The target is a phage tail protein from Nostocales, possibly a single domain of it.

Target sequence: MKPIRQGDVILLPVQQVEGQKIPHLTLAEGEVTGHKHRITEGNAELYEKDSTLYLRVFSESALLAHEEHKAISIPQGDWMVKIQREYEPEGWRYVAD

Starting antibody Fv, with each chain numbered sequentially: VH: EVQLVESGGGLVQPGGSLRLSCAASGFTVSDYGIHWVRQAPGKGLEWVAKIWLGDDDKYYADSVKGRFTISADTSKNTAYLQMNSLRAEDTAVYYCSRLDPRLGSFAFAYWGQGTLVTVSS VL: DIQMTQSPSSLSASVGDRVTITCRASQDIDDELAWYQQKPGKAPKLLIYSDDKLQSGVPSRFSGSRSGTDFTLTISSLQPEDFATYYCQQLNADPPTTFGQGTKVEIK

All structures and binding effects described here are predicted by computation, not measured at the bench.

The first variant carries H:G104R in CDR-H3 (H: and L: mark the antibody's heavy and light chains; unprefixed residues are the target's). H:Gly104 lightly brushes Leu63, Ala71, Ile72 and Ser73. The variant underperforms the starting design by a wide margin in silico. No reliable binding pose emerges, possibly because arginine needs more room than this site offers.

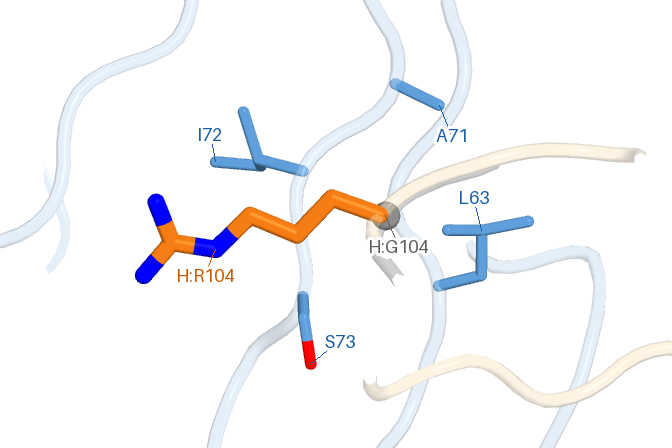
H:G104R near Leu63, Ala71, Ile72 and Ser73, with the old side chain gray, the new one orange and target residues blue. Each close-up shows one of several predicted models, with close polar atoms joined by dashes; the text follows the consensus of the predictions, so the two can differ.

H:P101L replaces a CDR-H3 proline that rests against Glu41, Ser61, Ala62 and Leu63 and makes a backbone hydrogen bond to Ser73. The mutation is predicted to weaken binding greatly. The complex cannot be modelled with confidence; proline's compact ring may both fit the surface and brace the loop.

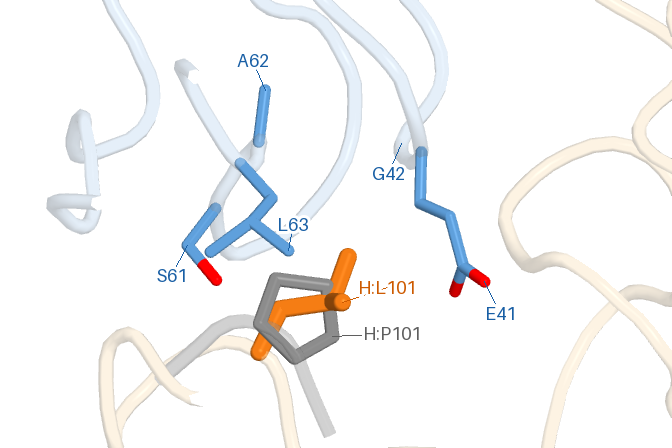
H:P101L with Glu41, Gly42, Ser61, Ala62 and Leu63.

H:G104L puts an uncharged side chain at the glycine beside Leu63 and Ala71 to Ser73. The modelled interaction gets much weaker. Again the pose is uncertain, which suggests a problem of size or backbone geometry beyond arginine's charge.

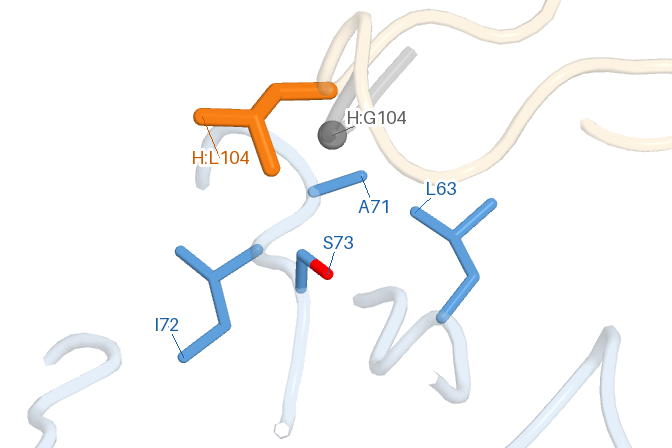
H:G104L beside Leu63, Ala71, Ile72 and Ser73.

In CDR-H1, H:S30R changes a serine with no persistent target contact. This variant outperforms the starting design in silico and becomes the incumbent. H:Arg30 only grazes Asn43, while H:Trp52 gains a hydrogen bond to the Gly42 backbone, so the benefit may be indirect.

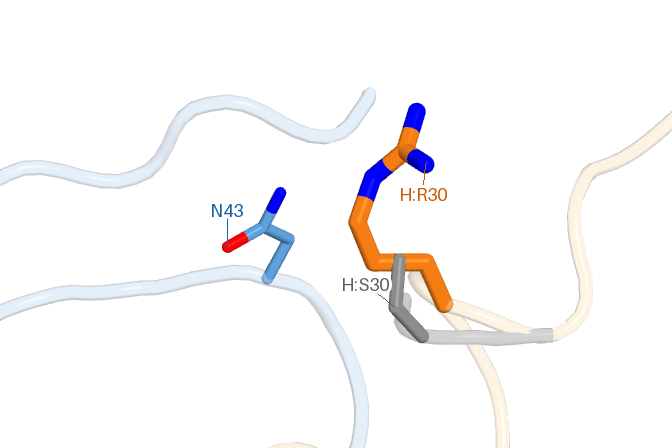
H:S30R near Asn43.

The next variant combines H:P101L with H:R102G. The proline lies against Ser61 to Leu63, while the arginine forms a salt bridge with Glu60 and a backbone hydrogen bond to Ser61. By the model, the variant is far less likely to bind than the incumbent. H:Leu101 contacts Glu41 and Leu63 and keeps the Ser73 bond, but H:Gly102 loses both of arginine's polar interactions. Removing a charge pair and loosening the loop could each contribute, though the cost of H:R102G alone is unknown.

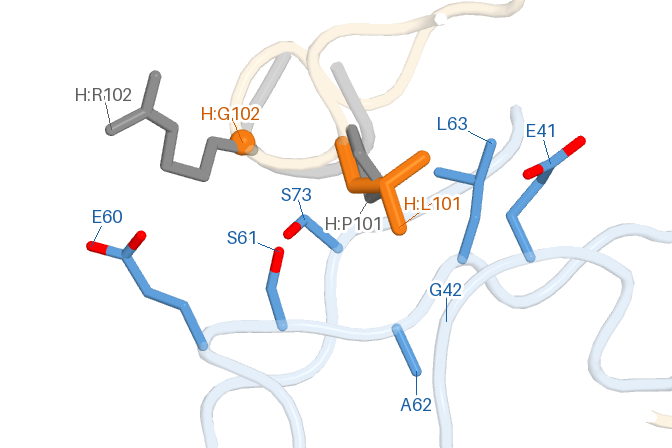
H:P101L and H:R102G with Glu41, Glu60, Ser61, Leu63 and Ser73.

H:G54V and L:D31Q are introduced together. H:Gly54, in CDR-H2, has only a faint contact with Leu25, and L:Asp31, in CDR-L1, forms a salt bridge with Lys70. The pair is predicted to strengthen binding and joins the incumbent. H:Val54 settles against Asn43, L:Gln31 has no lasting contact, and H:Tyr32 now reaches Glu41 and Ser59. Salt bridges from H:Lys50 to Glu41 and from H:Asp55 and H:Asp57 to Arg38 disappear. Closer packing around Glu41 to Asn43 may outweigh these losses, but neither mutation can be credited separately.

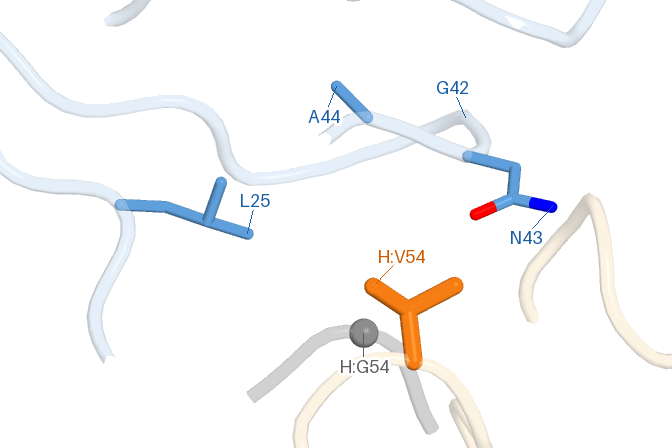
H:G54V with Leu25, Gly42, Asn43 and Ala44.

H:D55E lengthens a CDR-H2 aspartate that now makes no consistent contact. Predicted binding is essentially unchanged, and the incumbent stands. H:Glu55 reaches Leu25, but a charged side chain probably gains little from a hydrophobic neighbor.

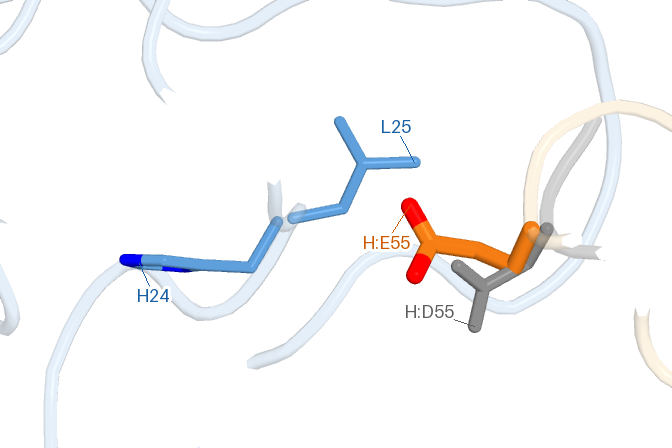
H:D55E near His24 and Leu25.

H:P101L is next paired with L:E32H. The proline contacts Glu41 and Ser61 to Leu63, and the CDR-L1 glutamate lies against Lys70. The modelled interaction gets weaker. L:His32 stays beside Lys70 and adds a hydrogen bond to the Ala71 backbone, while H:Leu101 loses Ala62 and H:Tyr32 loses Glu41 and Gly42. Given its earlier result, the leucine is the likelier cause, although the two effects are not separated.

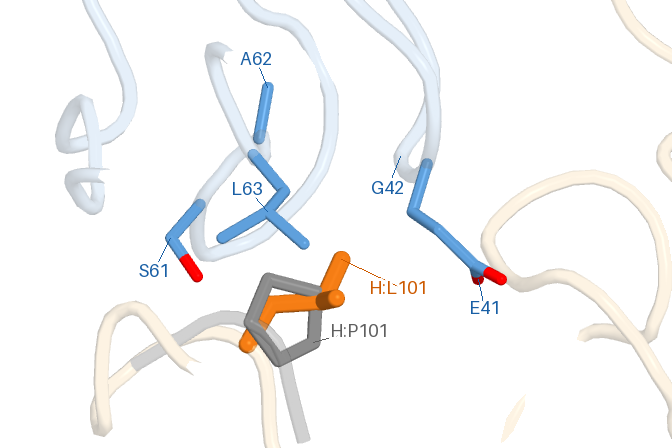
H:P101L among Glu41, Gly42, Ser61, Ala62 and Leu63.

H:Y32H alters the CDR-H1 tyrosine that covers Glu41, Gly42 and Ser59. The variant underperforms the incumbent in silico. H:His32 hydrogen-bonds to Glu41 but gives up that packing, and the backbone-directed bonds from H:Asp31 to Asn43 and H:Trp52 to Gly42 vanish. The Arg38 salt bridges of H:Asp55 and H:Asp57 return, yet apparently cannot replace the larger ring's fit.

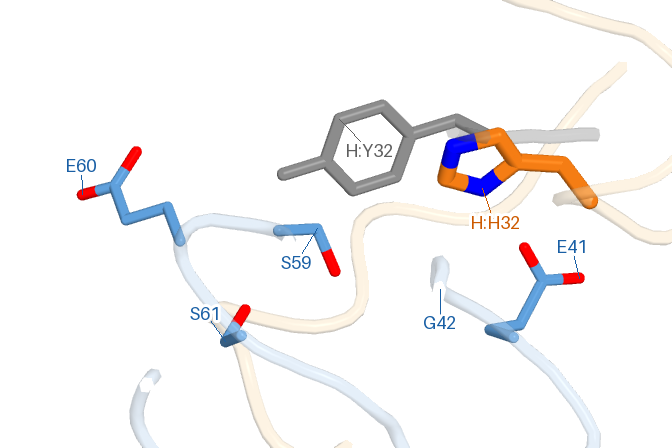
H:Y32H with Glu41, Gly42, Ser59, Glu60 and Ser61.

Another variant joins H:P101M, at the proline facing Glu41 and Ser61 to Leu63, with L:D94Q, at a CDR-L3 aspartate now salt-bridged to Arg38. Together they are predicted to weaken binding. H:Met101 keeps proline's contacts and adds Gly42, but H:Tyr32 loses Glu41 and Gly42, and L:Gln94 merely skims Thr40. Either displacement of the tyrosine or the lost charge pair could be responsible.

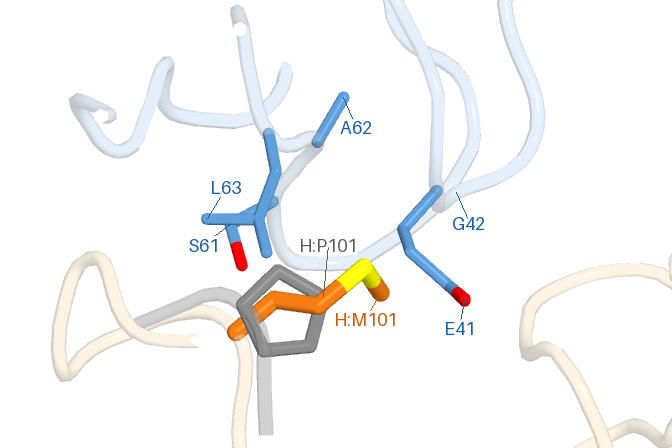
H:P101M with Glu41, Gly42, Ser61, Ala62 and Leu63.

H:G104W places an indole where glycine sits close to Leu63 and Ala71 to Ser73. The model rates this variant much less likely to bind. H:Trp104 does contact Ile72 and Ser73, but its bulk probably hinders the loop's close approach.

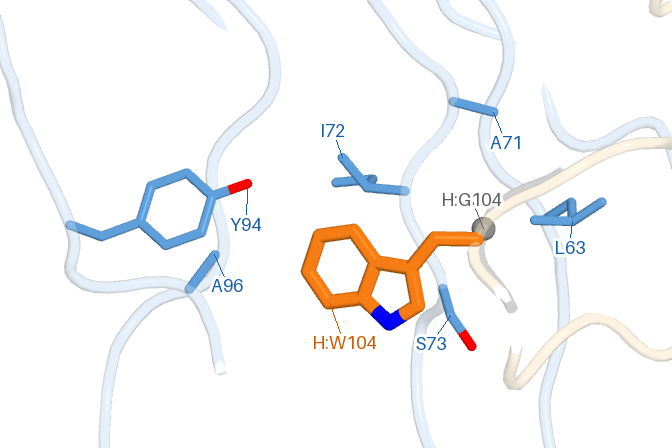
H:G104W with Leu63, Ala71, Ile72, Ser73, Tyr94 and Ala96.

H:F106L changes the CDR-H3 phenylalanine that spans Leu63, Ala65 and Ala71. In silico, it underperforms the incumbent. H:Leu106 retains only Leu63, and both H:Tyr32 and H:Pro101 slip off Glu41. Although H:His35 and H:Lys50 gain polar contacts with Glu41, the reduced packing seems to cost more.

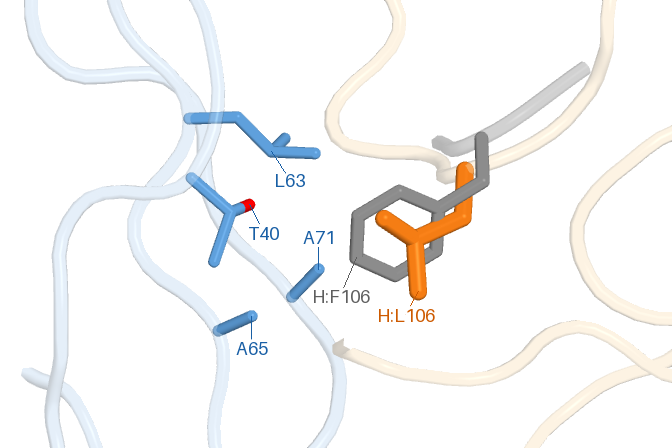
H:F106L with Thr40, Leu63, Ala65 and Ala71.

H:F106H exchanges the same phenylalanine, over Leu63, Ala65 and Ala71, for a smaller polar ring. The modelled interaction gets stronger, and the mutation is carried into the incumbent. Like leucine, histidine keeps only Leu63 of those partners, but it also hydrogen-bonds to Thr40. That bond plausibly explains the difference, even though H:Asp31 loses a backbone bond to Gly42.

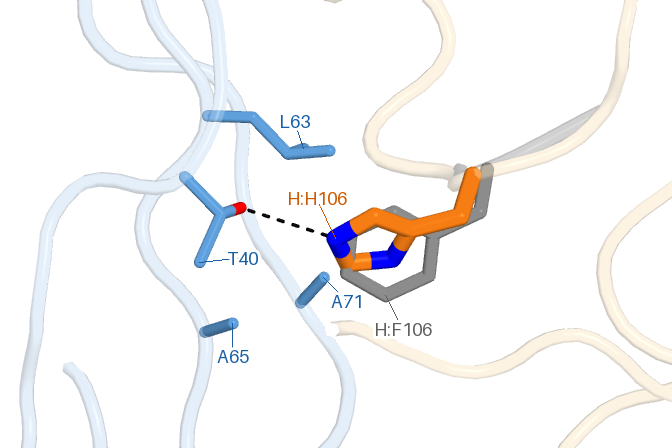
H:F106H with Thr40, Leu63, Ala65 and Ala71.

H:G104V adds a short, branched side chain at the glycine bordering Leu63 and Ala71 to Ser73. Binding is predicted to weaken sharply. H:Val104 meets Ala71 and Ile72, but H:Pro101 loses Leu63 and H:Arg102 loses its backbone bond to Ser61. Even valine appears to push the loop out of position.

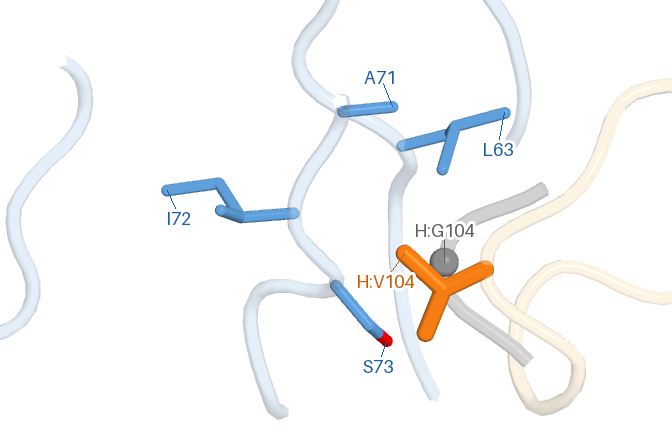
H:G104V beside Leu63, Ala71, Ile72 and Ser73.

H:W52K is combined with L:E32D. The CDR-H2 tryptophan covers Leu25 and Ile39 to Gly42 and hydrogen-bonds to the Gly42 backbone, while the glutamate contacts Lys70. This variant is less likely to bind than the incumbent, by the model. H:Lys52 bonds to the Thr40 backbone and touches Glu41 but loses Leu25, Ile39 and Gly42. L:Asp32 falls out of contact, and L:Asp51 pairs with Lys70. Losing the broad indole surface is a plausible cause, though the mutations are not tested apart.

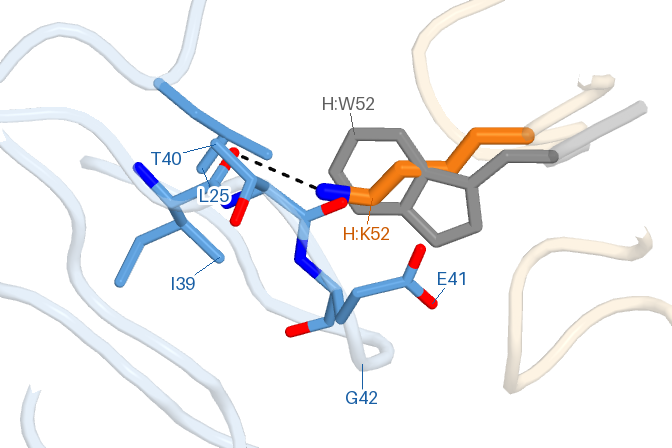
H:W52K with Leu25, Ile39, Thr40, Glu41 and Gly42.

The best design overall carries H:S30R, H:G54V, H:F106H and L:D31Q. It far outperforms the starting design in silico, and its interface is predicted with confidence.

Final sequence: VH: EVQLVESGGGLVQPGGSLRLSCAASGFTVRDYGIHWVRQAPGKGLEWVAKIWLVDDDKYYADSVKGRFTISADTSKNTAYLQMNSLRAEDTAVYYCSRLDPRLGSHAFAYWGQGTLVTVSS VL: DIQMTQSPSSLSASVGDRVTITCRASQDIDQELAWYQQKPGKAPKLLIYSDDKLQSGVPSRFSGSRSGTDFTLTISSLQPEDFATYYCQQLNADPPTTFGQGTKVEIK

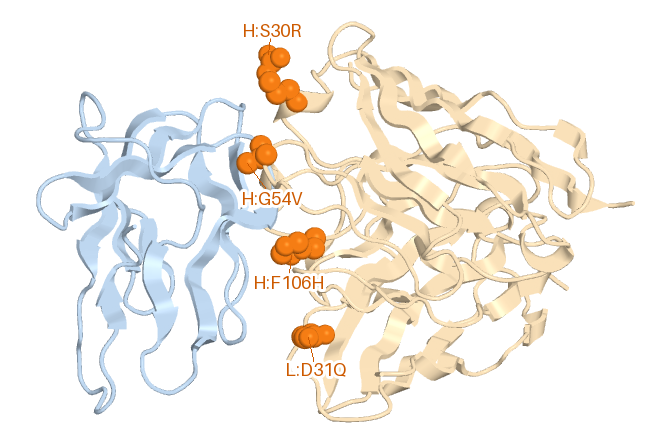
The final complex, with the target pale blue, the binder pale orange and side chains that differ from the start as orange spheres.

The predictions favor a binder that fits closely over Ile39 to Asn43 and Ser59 to Leu63. On the first stretch, they favor large aromatics at H:32 and, less certainly, H:52, supported by backbone hydrogen bonds from H:Asp31 and H:Gly33. Arginine at H:30 helps, and valine at H:54 may. In CDR-H3, they favor proline at H:101, glycine at H:104, and a histidine at H:106 that can touch Leu63 while bonding to Thr40. H:Arg102 and L:Asp94 pair with Glu60 and Arg38, and L:Glu32 lies against Lys70; these seem worth keeping, although each is changed only alongside another mutation.

The predictions argue most strongly against adding a side chain at H:104, and also against longer residues at H:101, histidine at H:32 and leucine at H:106. Extra salt bridges are a poor guide here, since several variants gain them while losing packing around Glu41 and Gly42, and are predicted to bind more weakly.